# A minibinder against NAD(P)H-quinone oxidoreductase subunit N

The target was subunit N of NAD(P)H-quinone oxidoreductase from Synechococcus elongatus. Its site combined largely hydrophobic strands with neighboring helices and proline-containing loops.

Target sequence: MALITTGSKFLRALEQEGALAVYAPLEGGYEGRYLRRLRSKGYSALTYSARGLGDPAQFLMDIHGVRPPHLGKQTIGNEAAVGRVEYVLPLVGYPLQNLPANAKGLVLWLLEGHVLSPQELSYFVTLPQAEPRLKVVIEMGGDRGFSWQPLAAVAEAA

Starting binder, 71 residues: SMIARLKRQLRRFQRMLRRLEREQRRLEAMGPAGADSPHGRAVAKAIRDVRQAIRNVKTLIDFAIEAEARQ

Co-folded model of the target and the binder:
Amino acid sequence: MALITTGSKFLRALEQEGALAVYAPLEGGYEGRYLRRLRSKGYSALTYSARGLGDPAQFLMDIHGVRPPHLGKQTIGNEAAVGRVEYVLPLVGYPLQNLPANAKGLVLWLLEGHVLSPQELSYFVTLPQAEPRLKVVIEMGGDRGFSWQPLAAVAEAA
Amino acid sequence: SMIARLKRQLRRFQRMLRRLEREQRRLEAMGPAGADSPHGRAVAKAIRDVRQAIRNVKTLIDFAIEAEARQ
């Protein structure tokens, strides 16, 4: 007889659903505990805050540019001077393309998921469907204990 | 290496952030005429964008270190 632990149930749910909403106590390292378990099962993992995400499709999957304003009062010809563009690798797209050969997949663990719009939640539901090696976990808020549900249920109710 | 390239990019963003924060303090010392000007708003936006880029690059550095260790 095989014993099924809470961590095994969580992993099975994540693999079946692709995306989960989680609720965790404010104290006590549940993110760290579950990330360590995911890594032990062969996943690479990223932690990132949902707060301040722009368009997730562009920010997470596409290379994007950061161009600060010119700090001097320089004009180049008849145009205002602009700063040099710094191109930033996509937060999820780059790791997916560069997973270690023995990795089972990638987990994106998003903190502060309560700030996500219904459209953003729906995007994260669909993303693992298009990218089967990607799993998404979104912390939606606090609770007395650690629990989860399919992210689709949260996105549908929103 | 990719880790070295990412670390160099991180240092560039960190230097850029310090320059932007210094400019923001200068504009804020001028009162609303500075802080709420088009330039002041552009500096504030750039600070937000650069801070996010720093978080992104730090996350990618951590990923790259872990990925290399698993090889």
């Amino acid at each position: 007889m095989a014993l099924i632990t809470t961590g095994s149930k969580f992993l099975r749910a994540l693999e079946q659903e692709g995306a989960l909403a989680v609720y965790a106590p404010l104290e006590g390292g549940y993110e760290g505990r579950y990330l360590r378990r995911l890594r032990s099962k062969g996943y690479s993992a990223l932690t990132y805050s949902a707060r301040g995400l722009g368009d997730p499709a562009q920010f997470l999957m596409d290379i994007h540019g950061v161009r600060p304003p010119h700090l001097g009062k320089q004009t180049i010809g008849n145009e205002a001077a602009v700063g040099r563009v710094e191109y930033v690798l996509p937060l999820v797209g780059y790791p997916l393309q560069n997973l270690p050969a023995n990795a089972k997949g990638l987990v994106l663990w998003l903190l502060e998921g309560h700030v996500l719009s219904p459209q953003e939640l729906s995007y994260f539901v669909t993303l693992p469907q298009a990218e089967p090696r990607l799993k998404v976990v979104i912390e939606m808020g606090g609770d007395r204990g650690f629990s989860w549900q399919p992210l689709a249920a949260v996105a549908e109710a929103a | 290496s990719m880790i070295a390239r990412l670390k160099r990019q991180l240092r560039r963003f960190q230097r850029m952030l310090r320059r932007l924060e210094r400019e923001q303090r200068r504009l804020e010392a001028m009162g609303p005429a500075g802080a709420d000007s088009p330039h002041g708003r552009a500096v504030a936006k750039a600070i937000r964008d650069v801070r996010q880029a720093i978080r992104n690059v730090k996350t990618l550095i951590d990923f790259a270190i872990e990925a290399e260790a698993r090889q």

Binder helix 1 ran past target E86 and the P68–L71 loop, while helix 3 stretched from that loop across target V88, L91 and L46 to P100. All structures and changes in binding described here were predicted by computation, not measured. Each mutant was compared with the template, the best design up to that point.

## Helix 3 and the surrounding loops

Q52R with R70M ranked higher than the start and became the template. Binder R52 kept glutamine's hydrogen bond to the target G52 backbone and its contact with F59, adding packing on L53 and a backbone hydrogen bond to Y48. Binder M70 stayed against target P100 but gave up arginine's hydrogen bonds to G42 and S44. This pair alone could not show which mutation mattered.

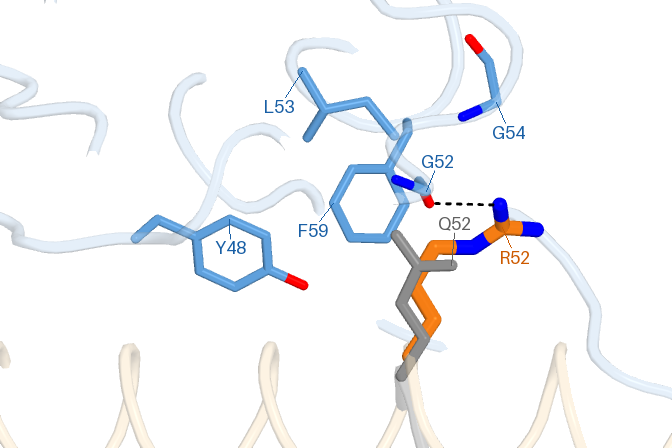
Binder Q52R, old side chain gray and new orange, with target Y48, G52, L53 and F59 in blue. The close-ups each come from a single predicted structure, whose polar contacts are dashed; the text goes by what most predictions agree on, which may be fewer bonds.

H39R, on helix 3, left the ranking essentially unchanged and was not kept. Histidine had touched target K73 and Q74 and hydrogen-bonded to the K73 backbone. Arginine bonded to the target H70 backbone instead, apparently an even trade.

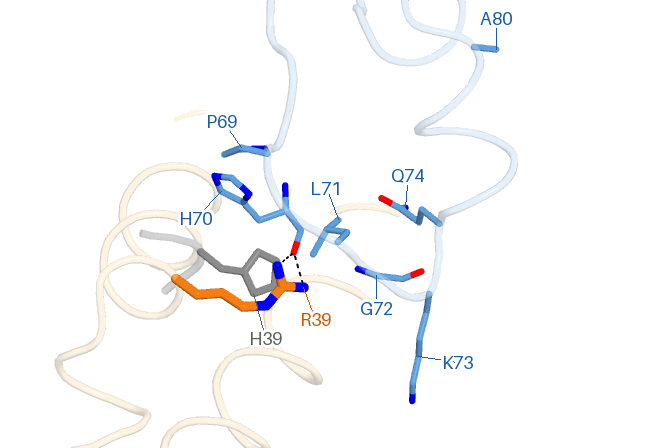
Binder H39R beside target H70, K73 and Q74.

R52Q with N56F was about as likely to bind as the template, by the model, and was set aside. The phenylalanine added contacts with target Y48, L53 and H64 but sacrificed asparagine's hydrogen bond to the L89 backbone. Binder Q52 bonded to the backbones of target G52 and L53. A gain at one position may have masked a loss at the other.

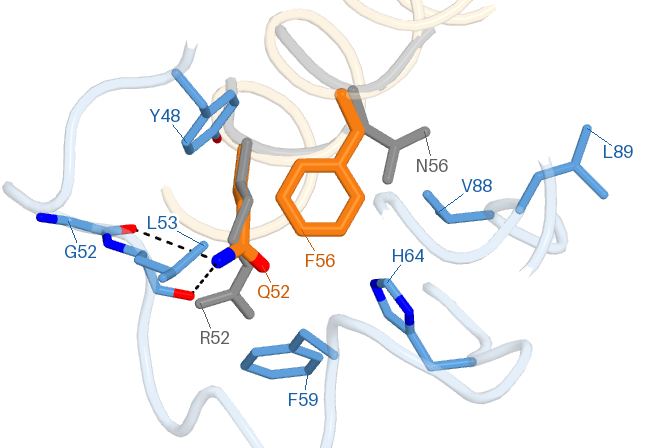
Binder N56F and R52Q with target Y48, L53, F59 and H64.

Pairing N56F with R52I also ranked level, so the template stayed. The isoleucine only grazed the target's G52–G54 loop, while the ring lay against target Y48, F59, H64, V88 and L91. Hydrophobic packing at binder position 56 may have made up for the missing arginine.

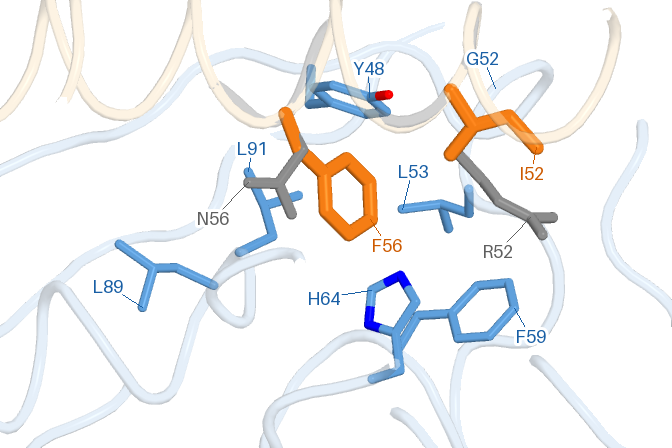
Binder N56F and R52I with target Y48, G52, F59 and L91.

R12N with R52N was predicted to destabilize the complex and was dropped. On helix 1, binder N12 lost the salt bridge to target E86 and found no lasting partner. Binder N52 retained the hydrogen bonds to target Y48 and G52 but no longer packed against L53 or F59. Either shortened side chain could have been responsible.

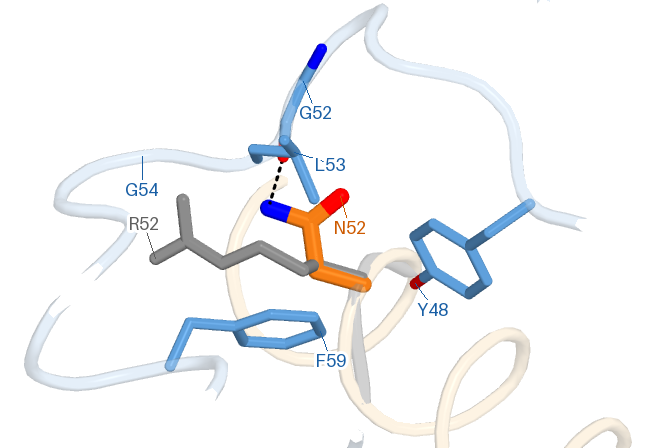
Binder R52N near target Y48, G52, L53 and F59.

The reversion M70R made no appreciable difference to the ranking, and methionine stayed. Arginine, near the end of helix 3, hydrogen-bonded to target S44 and N102 and touched P100 and A103. Because this mutant differed from the start only by Q52R, it pointed to that mutation as the source of the earlier gain.

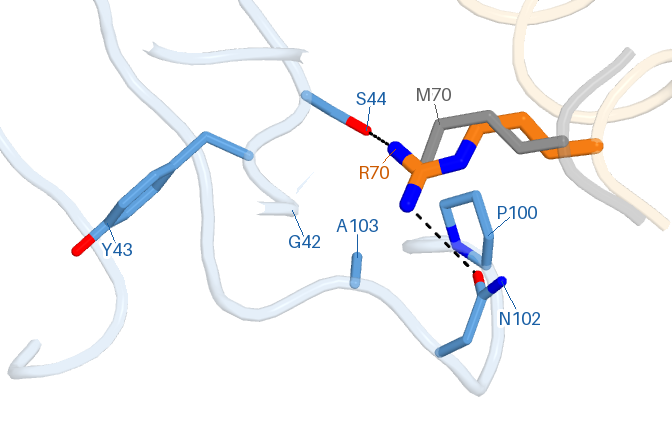
Binder M70R with target S44, P100, N102 and A103.

## The target loop around P68 and L71

M16V with H39N ranked alongside the template and was not adopted. Valine on helix 1 touched target P68 as methionine had, and binder position 39 switched its hydrogen bond from the target K73 backbone to that of T75. A new salt bridge between binder R19 and target E79 came with lost packing on target P69 and L71.

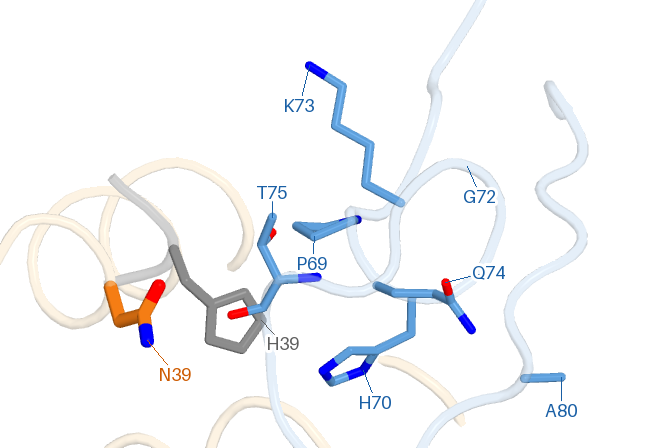
Binder H39N beside target K73, Q74 and T75.

R19W was predicted neither to stabilize nor to destabilize the complex, so arginine remained. The tryptophan extended this helix 1 position's contact from target L71 to K73 and I76, but binder L20 lost target P69 and binder A46 lost target P68. The larger side chain seemed to redistribute packing without improving it.

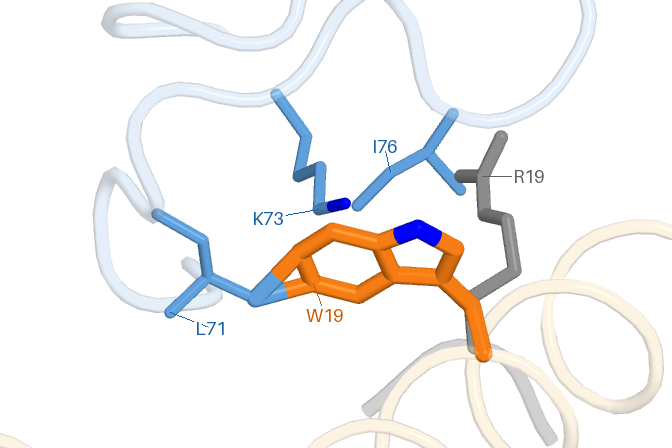
Binder R19W against target L71, K73 and I76.

## The hydrophobic strands and their charged borders

M16L with F63Q was less likely to bind, by the model, and was discarded. Leucine preserved the contact with target P68. On helix 3, binder F63 had nestled among target S44, L46, P95, N98 and L99, whereas glutamine kept only L46 packing and a hydrogen bond to S44. Loss of the aromatic ring was the likelier cause, although it was not tested alone.

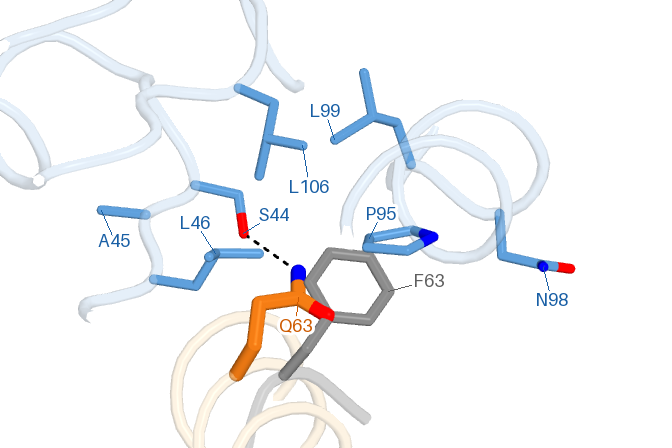
Binder F63Q among target S44, L46, P95, N98 and L99.

T59V with L60M ranked far lower, leaving the template in place. On helix 3, valine kept threonine's contacts with target L46 and L91 and added Y48, while methionine exchanged target P95 for P90 and Y94. On helix 1, binder Q9 and R12 lost their polar bonds to target E86. These conservative-looking mutations may have shifted how the binder sat, but neither could be blamed individually.

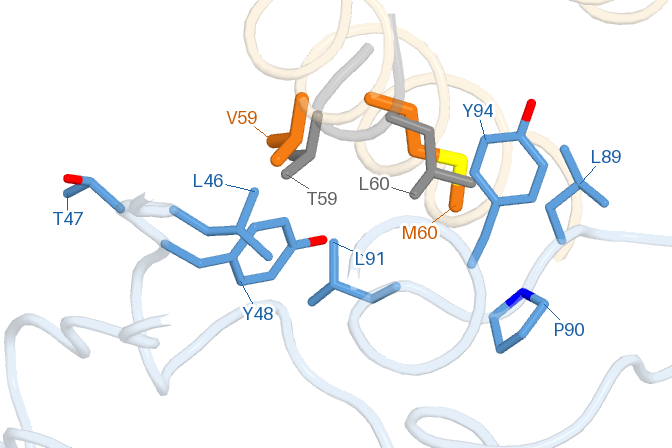
Binder L60M and T59V with target L46, Y48, L89, L91 and Y94.

R12K held the same rank and was not carried forward. Lysine preserved the salt bridge to target E86 and also packed against it, suggesting that either positive side chain could serve here.

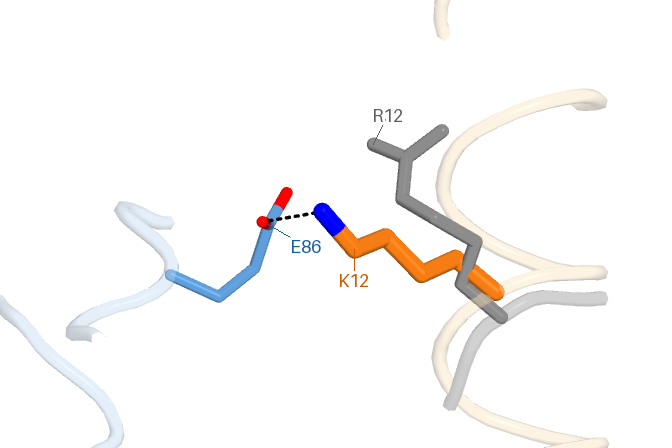
Binder R12K next to target E86.

Together, Q9V and E66Y were predicted to destabilize the complex, and neither was kept. Valine could not reproduce binder Q9's hydrogen bonds to target E86 and the Y87 backbone. Tyrosine on helix 3 still leaned on target R39 but lacked glutamate's salt bridge. Both mutations removed polar pairings, so their effects could not be separated.

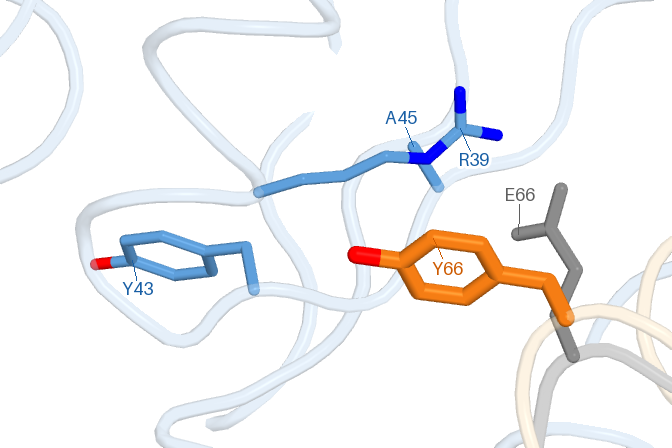
Binder E66Y near target R39, Y43 and A45.

N56V ranked higher and became the new template. Valine gave up the hydrogen bond to the target L89 backbone and the contact with F59, kept V88 and L91, and gained Y48. A compact nonpolar side chain probably suited this hydrophobic patch better than an amide, which is costly to remove from water.

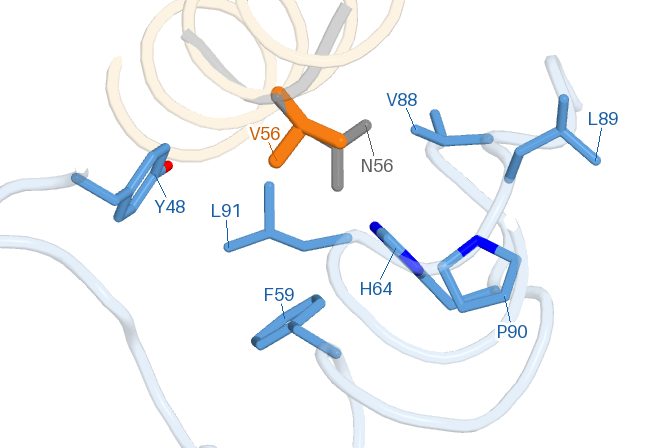
Binder N56V among target Y48, F59, V88, L89 and L91.

## The flanking loops and the E86 strand

By the model, A46V with R52L was less likely to bind than the V56 template, which was retained. Binder position 46 still touched target P68 and P69, and leucine touched target F59, as arginine did in this template. Binder L20 lost target L71, and binder R26 approached the like-charged target K73, but contacts at the mutated positions did not explain the drop.

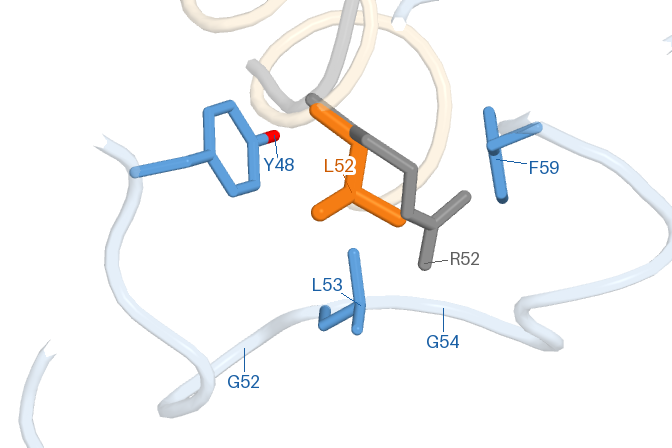
Binder R52L with target Y48, G52, L53 and F59.

L20Q with R55V ranked about even and was passed over. Glutamine on helix 1 traded contact with target L71 for a hydrogen bond to the P69 backbone. Valine on helix 3 stayed on target Y48 but lost arginine's bonds to the S49 and R51 backbones. The changes may have cancelled, or each may have mattered little.

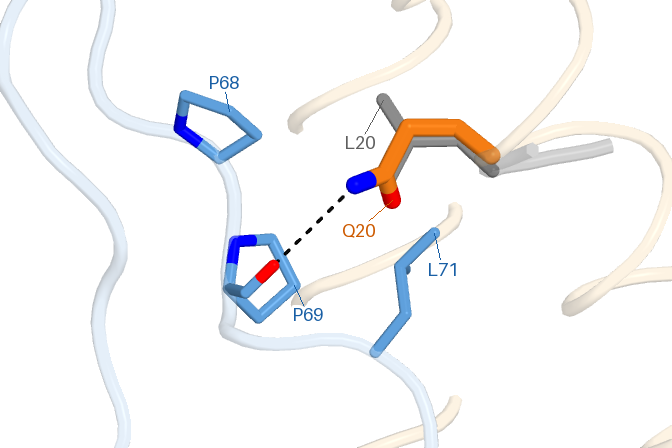
Binder L20Q beside target P68, P69 and L71.

F13L with A46G ranked slightly higher and was carried forward as the template. Leucine kept phenylalanine's contact with target E86 but not with V66 or V88. Glycine only brushed target P69, where alanine had rested on P68 and P69, and binder R52 came away from target F59. These lost contacts did not account for the small gain.

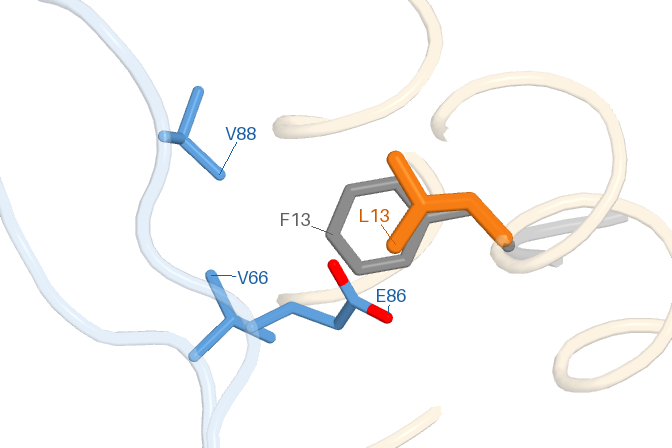
Binder F13L with target V66, E86 and V88.

With Q9R, predicted binding was about the same, so glutamine stayed. Arginine kept the hydrogen bond to the target Y87 backbone and replaced the one to E86 with packing on L89. Unlike the earlier valine, it remained engaged with the target, which may explain why it was tolerated.

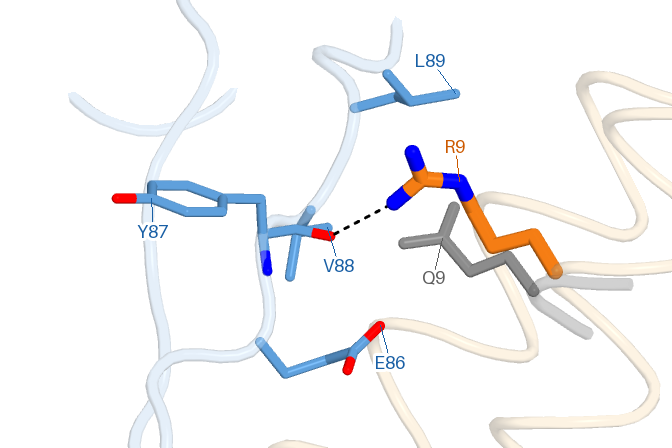
Binder Q9R alongside target E86, Y87, V88 and L89.

M16R ranked on a par with the template and was not taken up. Arginine lay against target P68, as methionine, valine and leucine had, suggesting that this contact did not demand a particular side chain.

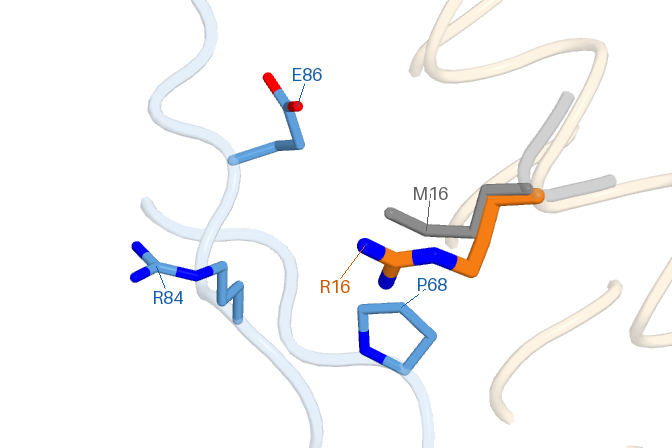
Binder M16R near target P68, R84 and E86.

## The whole interface

The best design carried F13L, A46G, Q52R, N56V and R70M. It ranked far higher than the start, and its interface was predicted with confidence.

Final sequence: SMIARLKRQLRRLQRMLRRLEREQRRLEAMGPAGADSPHGRAVAKGIRDVRRAIRVVKTLIDFAIEAEAMQ

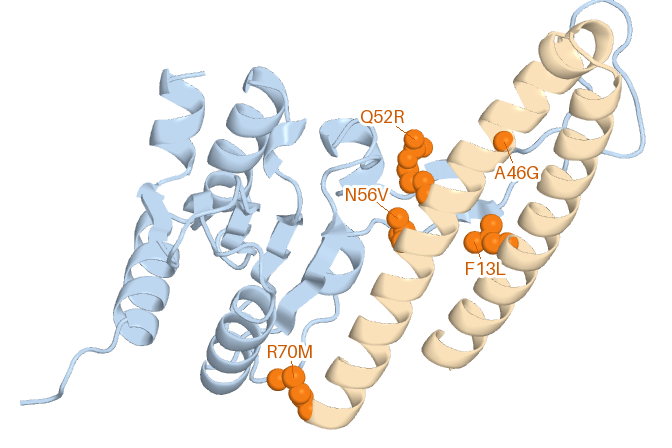
The final complex, with the target pale blue, the binder pale orange and side chains that differ from the start as orange spheres.

The predictions favored a largely nonpolar helix 3 face over target L46, Y48, V88, L91 and P95. Its clearest preference was valine over asparagine at binder position 56, accompanied by T59, L60 and an aromatic F63. Arginine was favored at binder position 52, although it had no steady contact in the final model. Around this core, the favored binder had a long hydrogen-bond donor at 9 for the target Y87 backbone, a positive charge at 12 for target E86, and a negative charge at 66 for target R39. Binder positions 16, 19, 39 and 70 tolerated substitution, with no predicted benefit from new contacts.

The changes to avoid all came from paired mutations, so individual blame remained uncertain. The predictions disfavored binders that lost either salt bridge, replaced F63 with a polar side chain, combined A46V with R52L or, above all, combined T59V with L60M.